Biochemist: The target is a helix-turn-helix transcriptional regulator from Paenibacillus sp. RUD330: MTQVGQKLGERLTGERHRRGMDQHQFSDKLKISRAALSHYEKGRREPSLTLIASFADTLGVSCDYLLGRTSDPGNGGFRDE

The starting antibody Fv, numbered sequentially along each chain, is: VH: QVQLVQSGAEVKKPGSSVKVSCKASGGSVRRYIISWVRQAPGQGLEWMGWITISVDVTNYAQKFQGRVIITADESSNTAYMELNSLKSEDTAVYYCAKIRVRYDPSNPIYPTFDLDIWGQGTMVTVSS VL: DIVLTQTPLSLPVSLGDQASISCRSSQSLVESDPNISLHWYLQKPGQSPKLLIYKISNRASGVPDRFSGSGSGTDFTLKISRVEAEDLGVYFCSQIGPFSPITFGAGTKLELK

The predicted pose of the binder on its target:
Amino acid sequence: MTQVGQKLGERLTGERHRRGMDQHQFSDKLKISRAALSHYEKGRREPSLTLIASFADTLGVSCDYLLGRTSDPGNGGFRDE
Amino acid sequence: QVQLVQSGAEVKKPGSSVKVSCKASGGSVRRYIISWVRQAPGQGLEWMGWITISVDVTNYAQKFQGRVIITADESSNTAYMELNSLKSEDTAVYYCAKIRVRYDPSNPIYPTFDLDIWGQGTMVTVSS
Amino acid sequence: DIVLTQTPLSLPVSLGDQASISCRSSQSLVESDPNISLHWYLQKPGQSPKLLIYKISNRASGVPDRFSGSGSGTDFTLKISRVEAEDLGVYFCSQIGPFSPITFGAGTKLELK
Repeated sequence: MTQVGQKLGERLTGERHRRGMDQHQFSDKLKISRAALSHYEKGRREPSLTLIASFADTLGVSCDYLLGRTSDPGNGGFRDE
Repeated sequence: QVQLVQSGAEVKKPGSSVKVSCKASGGSVRRYIISWVRQAPGQGLEWMGWITISVDVTNYAQKFQGRVIITADESSNTAYMELNSLKSEDTAVYYCAKIRVRYDPSNPIYPTFDLDIWGQGTMVTVSS
Repeated sequence: DIVLTQTPLSLPVSLGDQASISCRSSQSLVESDPNISLHWYLQKPGQSPKLLIYKISNRASGVPDRFSGSGSGTDFTLKISRVEAEDLGVYFCSQIGPFSPITFGAGTKLELK
């Protein structure tokens, strides 16, 4: 498990939580199985490059944000402070 | 400043339905989680459900599952709550409220929610 | 569902009194879900509820410092150091997290003797 994979998993968990979804709801929106989502969130498995791009598109965040290269989710990030 | 303005009071007969609107101003409703909470006369607050509008996902309280439908229309910047098969015990003030999400990217898995902006409430009276 | 039990249900006071309201959860909020926060709302007569204290002890914008919140685990307390007329109304505790359901205490009516 890589440091990048762990960061991606945390970012996916965070995006799910701040939208008020459980893993079943979120995996449906991401078009993956709940089991795969659980593995990605825990950093036990890394998604393909195609999946990472698809996640970013679905969530309206940048790939750089999902990969932990920035704290800024970009345009369309769901943030309410 | 975000504000939520609800539709007017309604009087309904048992067995009918009511649809309460909640129009947002000062911001796009797409970015919100809108919660619905009711309060029967002289009683406490009871959560009914919420909608995460950006992804069109709803979560309902178990008590209302099958009777409540929560929706949103982004083009009119309005959320809706429809309660079906009304009974006299559904007589209450119905509130919409925006959930505020406090999120820290350095600790992303622990966002916190609170109900920071409330609509004025809509009295729904169910009587024969 | 997490049940929140408020005591007392009615709290008669004189202006200037100190007031203390308890909220007890049926299970530890942190142990149930670390994303759950406990909040306090005030509903003045004829008005919508308004956020008073968020995340146990943080005052919402515009809330006077005579209001304070504390607690952990299952036991939470709201205190008012000197009750003023504008403080009268019904106080609710609530637990909220990203995973439903939201629950509220039954409320504590703060009223004049």

Where do they meet?

Structural biologist: Heavy-chain CDR-H3 lies along the target helix bearing Glu10, Thr13, His17 and Arg18. CDR-H2 meets target Arg19, Gly20 and Met21, and light-chain CDR-L3 reaches His17 and Met21. The target's tail, around Phe78 to Glu81, lies alongside. Every structure and binding outcome here is computed, not measured.

Biochemist: Heavy-chain Ile109 rests against target Thr13, and its backbone hydrogen-bonds to His17. Is binding lost with p.Ile109Leu?

Structural biologist: No, it's predicted to be preserved. Leucine shifts toward target Glu10 and keeps the backbone bond, so the isomers seem interchangeable. The parent sequence, meaning the best design so far, stays.

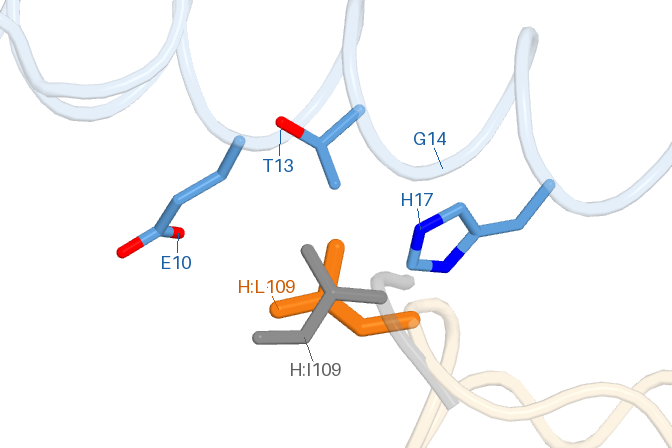
Heavy-chain p.Ile109Leu near target Glu10, Thr13 and His17, with the old side chain gray, the new one orange and target residues blue. These views use one predicted model apiece and draw its polar contacts as dashes; the text counts only contacts that most of the models share.

Biochemist: Heavy-chain Asn59 hydrogen-bonds to target Gln25 and the Gly20 backbone, while light-chain Pro98 grazes His17, Gly20 and Met21. What's the verdict on heavy-chain p.Asn59Ile/light-chain p.Pro98Val?

Structural biologist: Unfavourable, with weaker predicted binding and no reliable placement. Isoleucine's side chain cannot hydrogen-bond, and losing proline may loosen CDR-L3. Either could be responsible, and neither is kept.

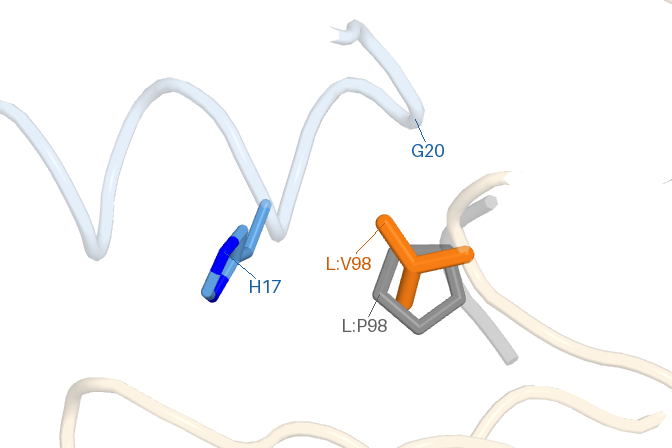
Light-chain p.Pro98Val near target His17 and Gly20.

Biochemist: Heavy-chain Arg102 only brushes target Asp80. Is the p.Arg102His mutant going to bind worse?

Structural biologist: No, about equally in the prediction. Histidine finds no lasting partner, suggesting that arginine's charge contributes little. The parent sequence stands.

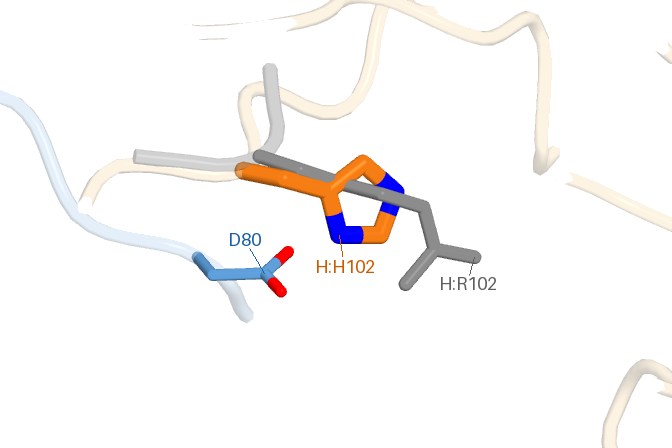
Heavy-chain p.Arg102His near target Asp80.

Biochemist: How's binding affected by heavy-chain p.Arg102Leu, at that same marginal contact?

Structural biologist: It isn't, really, as modelled. Leucine touches target Glu81, and the heavy-chain Pro108 backbone gains a bond to Arg18, without net benefit. The position seems permissive, and arginine stays.

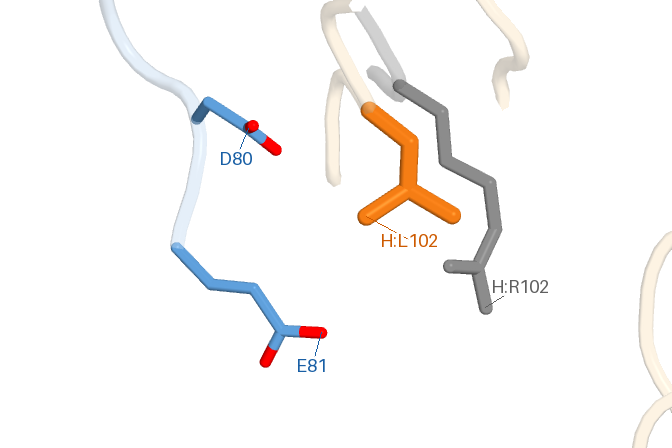
Heavy-chain p.Arg102Leu near target Asp80 and Glu81.

Biochemist: Heavy-chain Tyr32, in CDR-H1, skims target Phe78. Does the p.Tyr32Phe mutant outperform the parent sequence?

Structural biologist: No, they're predicted to perform alike. The mutant's pose is uncertain, though, so I can't say what the hydroxyl does. Tyrosine remains.

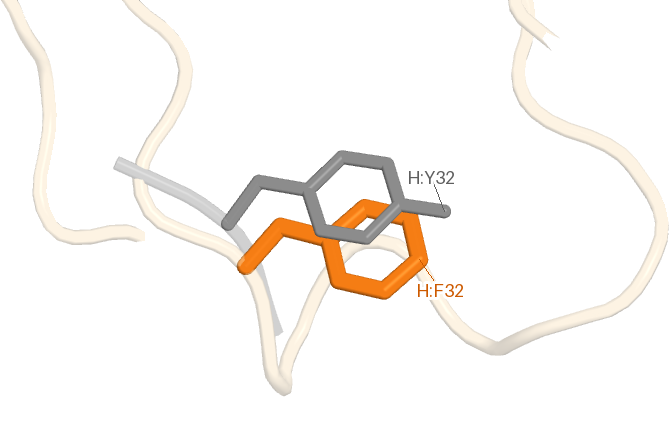
Heavy-chain p.Tyr32Phe, with no target residue close enough to draw.

Biochemist: Heavy-chain Pro111 lies against target His17 and Arg18, and Ile109 meets Thr13 and His17. Would heavy-chain p.Ile109Pro/p.Pro111Phe help or hurt the interaction?

Structural biologist: Neither, really, by prediction. Pro109 has no stable contact, while Phe111 covers target Gly14, His17 and Arg18, and heavy-chain Arg100 forms a salt bridge with Glu81. Gains and losses may cancel. The pair isn't adopted.

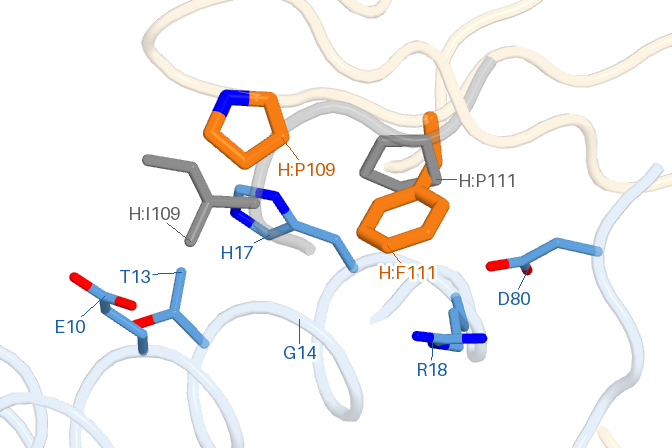
Heavy-chain p.Ile109Pro/p.Pro111Phe near target Thr13, Gly14, His17 and Arg18.

Biochemist: Heavy-chain Val101 leans on target Arg18. Is binding lost with p.Val101Leu?

Structural biologist: No, the prediction is a gain, making this the parent sequence. Leucine reaches target Phe78 too, and heavy-chain Tyr110 settles against Thr13 and His17. In this setting, the added packing may outweigh the hydrogen bonds lost to His17 and Gly20.

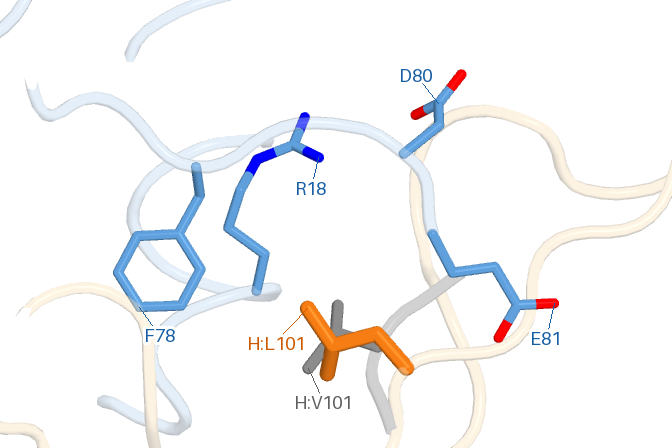
Heavy-chain p.Val101Leu near target Arg18, Phe78 and Asp80.

Biochemist: In CDR-H2, heavy-chain Thr52 contacts target Arg19 and hydrogen-bonds to its backbone. In CDR-H3, Phe113 covers target Gly20. What's the verdict on heavy-chain p.Thr52Asn/p.Phe113Trp?

Structural biologist: Favourable: predicted binding improves greatly, and both are carried forward. Asn52 keeps the backbone bond and touches target Phe78. Trp113 stays over Gly20, joined by heavy-chain Trp50. Glycine leaves the backbone exposed, which plausibly suits broad rings. Heavy-chain Tyr103 and Ile109 also gain bonds to target Ser71 and His17, although Asn59 releases Gln25. Neither replacement can be credited alone.

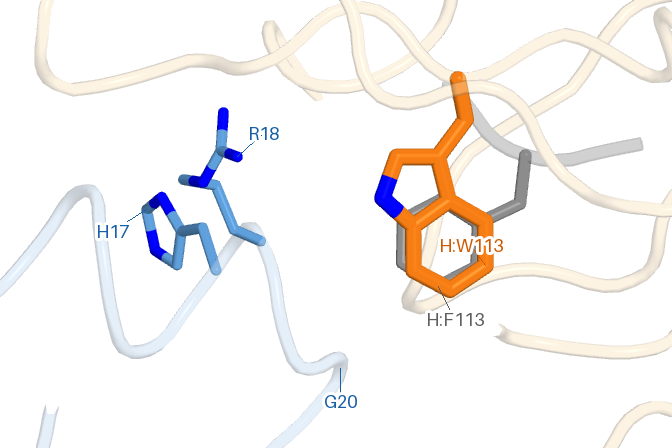
Heavy-chain p.Phe113Trp near target His17, Arg18 and Gly20.

Biochemist: Heavy-chain Val57 sits against target Met21. Is the p.Val57Asn mutant going to bind worse?

Structural biologist: Yes, far worse in the prediction, with no trustworthy arrangement of the complex. A polar amide is probably a poor partner for methionine's greasy side chain, so valine stays.

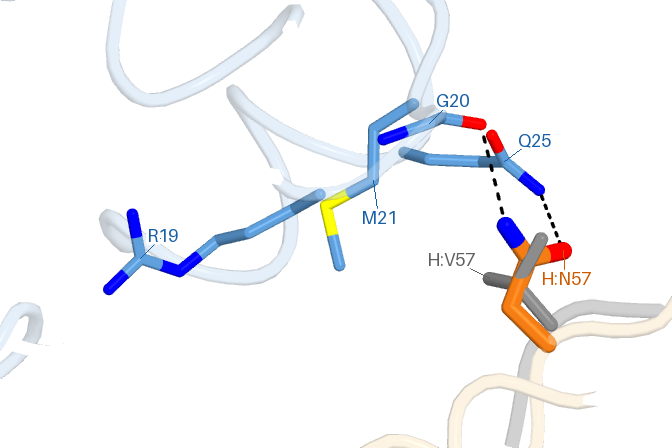
Heavy-chain p.Val57Asn near target Gly20, Met21 and Gln25.

Biochemist: Heavy-chain Tyr110 contacts target His17. How's binding affected by p.Tyr110Leu?

Structural biologist: Very negatively, as computed, and the pose becomes unreliable. Leucine lacks the flat ring and hydroxyl, which may be needed against histidine or to shape CDR-H3. Tyrosine is retained.

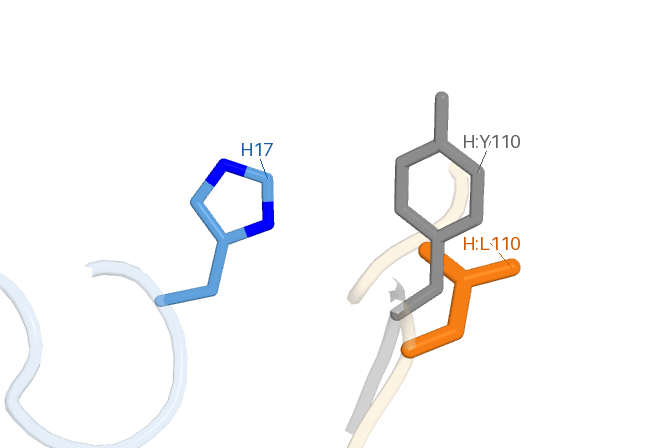
Heavy-chain p.Tyr110Leu near target His17.

Biochemist: Light-chain Phe99 spans target His17, Gly20 and Met21. Does the p.Phe99Val mutant outperform the parent sequence?

Structural biologist: No, it's predicted to underperform badly, without a dependable binding position. Valine is hydrophobic too, but presumably too short to bridge that patch. Phenylalanine stays.

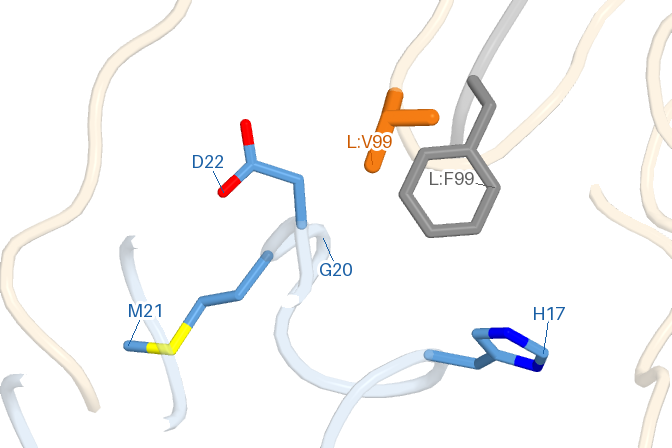
Light-chain p.Phe99Val near target His17, Gly20 and Met21.

Biochemist: Heavy-chain Ser28, in CDR-H1, has no consistent target contact. Would p.Ser28Arg help or hurt?

Structural biologist: Neither, according to the prediction. Arginine finds no partner either, so the position probably lies outside the interface. The parent sequence is unchanged.

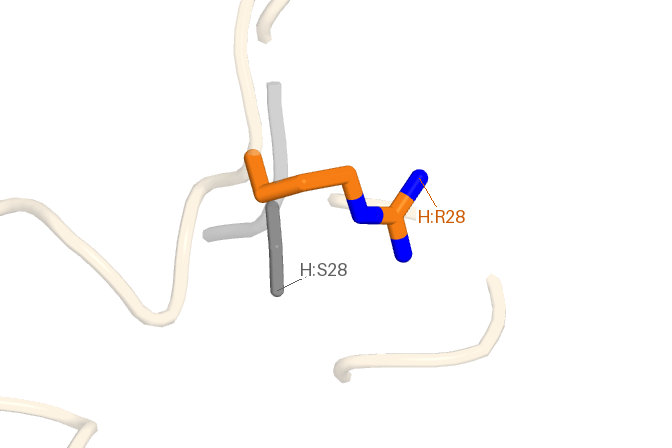
Heavy-chain p.Ser28Arg, with no target residue close enough to draw.

Biochemist: Nearby, heavy-chain Arg31 hydrogen-bonds to the backbone of target Arg79. Is binding lost with p.Arg31Asn?

Structural biologist: No, predicted binding improves, and this becomes the parent sequence. Asparagine merely grazes target Phe78, but heavy-chain Tyr103 gains Pro73 and Arg79, and Trp113 bonds to the Arg18 backbone. Removing a positive charge beside Arg79 may relieve repulsion and let the tail settle.

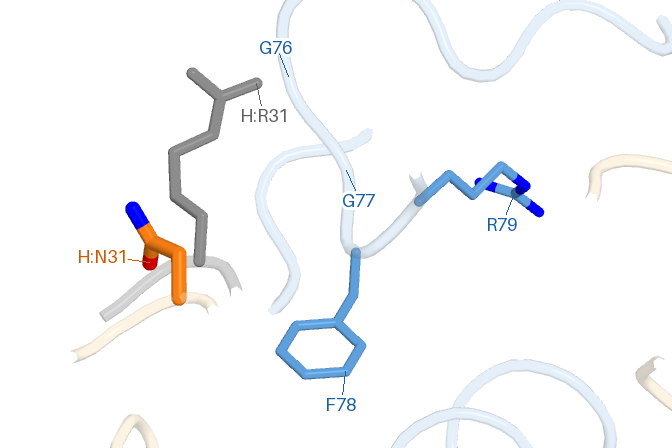
Heavy-chain p.Arg31Asn near target Phe78 and Arg79.

Biochemist: Heavy-chain Ser54, in CDR-H2, lightly touches target Phe78. What's the verdict on p.Ser54Tyr?

Structural biologist: Unfavourable, with much weaker predicted binding. Tyrosine reaches target Leu59, but Asp80 loses its salt bridge with heavy-chain Lys98 and its backbone bond with Leu101, and Tyr103 leaves Arg79. The bulky ring seems to displace the target's tail, so serine stays.

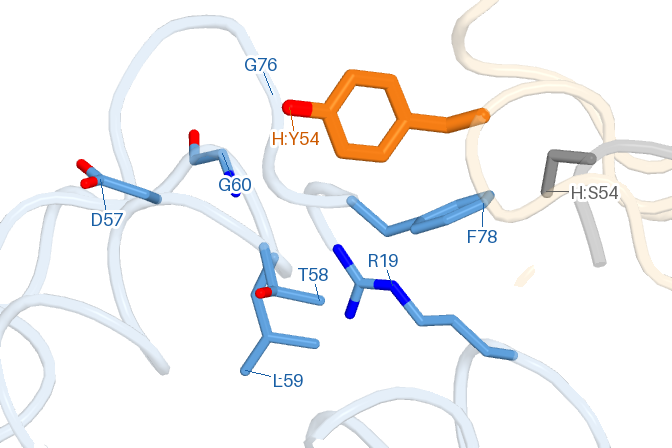
Heavy-chain p.Ser54Tyr near target Arg19, Leu59 and Phe78.

Biochemist: Heavy-chain Pro111 still lies against target His17 and Arg18. Is the p.Pro111Thr mutant going to bind worse?

Structural biologist: Yes, worse as modelled, so proline remains. Threonine keeps both contacts, but the backbone bond between heavy-chain Leu101 and target Asp80 disappears. A nonpolar ring may support the loop better, which would also fit phenylalanine being tolerated in the earlier pair.

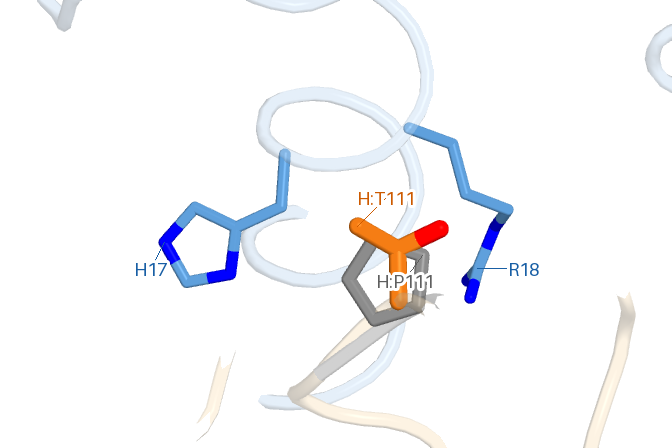
Heavy-chain p.Pro111Thr near target His17 and Arg18.

Biochemist: Heavy-chain Leu101 now touches target Arg18, Phe78 and Arg79, and its backbone hydrogen-bonds to Asp80. How's binding affected by p.Leu101Val?

Structural biologist: Positively, in the prediction, so the reversion is kept. Valine retains everything except the Arg79 contact, which doesn't itself explain a gain. With the intervening replacements in place, valine reaches Phe78 too, so leucine's extra length may no longer be useful.

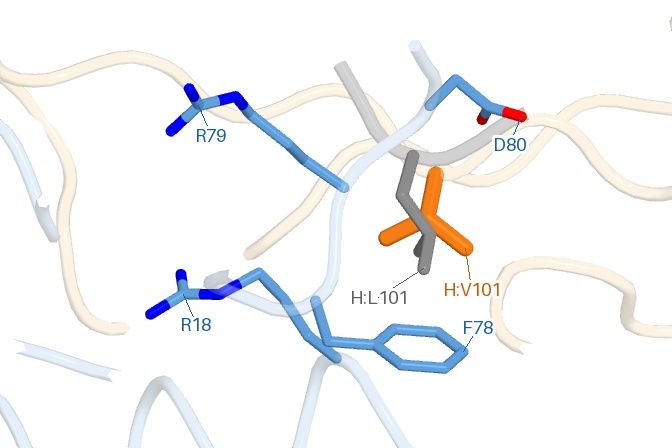
Heavy-chain p.Leu101Val near target Arg18, Phe78, Arg79 and Asp80.

Biochemist: Which design comes out best overall?

Structural biologist: That one, carrying heavy-chain p.Arg31Asn/p.Thr52Asn/p.Phe113Trp. It has a confidently modelled interface and far better predicted binding than the start: VH: QVQLVQSGAEVKKPGSSVKVSCKASGGSVRNYIISWVRQAPGQGLEWMGWINISVDVTNYAQKFQGRVIITADESSNTAYMELNSLKSEDTAVYYCAKIRVRYDPSNPIYPTWDLDIWGQGTMVTVSS VL: DIVLTQTPLSLPVSLGDQASISCRSSQSLVESDPNISLHWYLQKPGQSPKLLIYKISNRASGVPDRFSGSGSGTDFTLKISRVEAEDLGVYFCSQIGPFSPITFGAGTKLELK

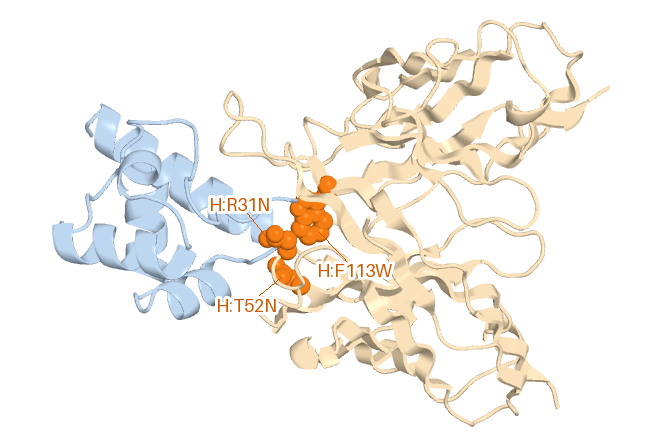
The whole final complex, with the target pale blue, the binder pale orange and side chains that differ from the start as orange spheres.

Biochemist: So what does this target want from a binder?

Structural biologist: The predictions favor aromatic and nonpolar cover over target His17, Gly20 and Met21: rings at heavy-chain 110 and light-chain 99, and valine at heavy-chain 57. Heavy-chain Trp113 and Asn52 are favored as a pair, with Pro111 against target His17 and Arg18.

They also favor holding the target's tail, with heavy-chain Lys98 and the backbone of residue 101 engaging Asp80, and neutral asparagine at heavy-chain 31. Position 101 suits an aliphatic side chain whose best size depends on its surroundings, while heavy-chain 28, 102 and 109 appear more tolerant.

Avoid bulk at heavy-chain 54, polar replacements at heavy-chain 57 or 111, and trading the rings beside target His17 for smaller aliphatic side chains.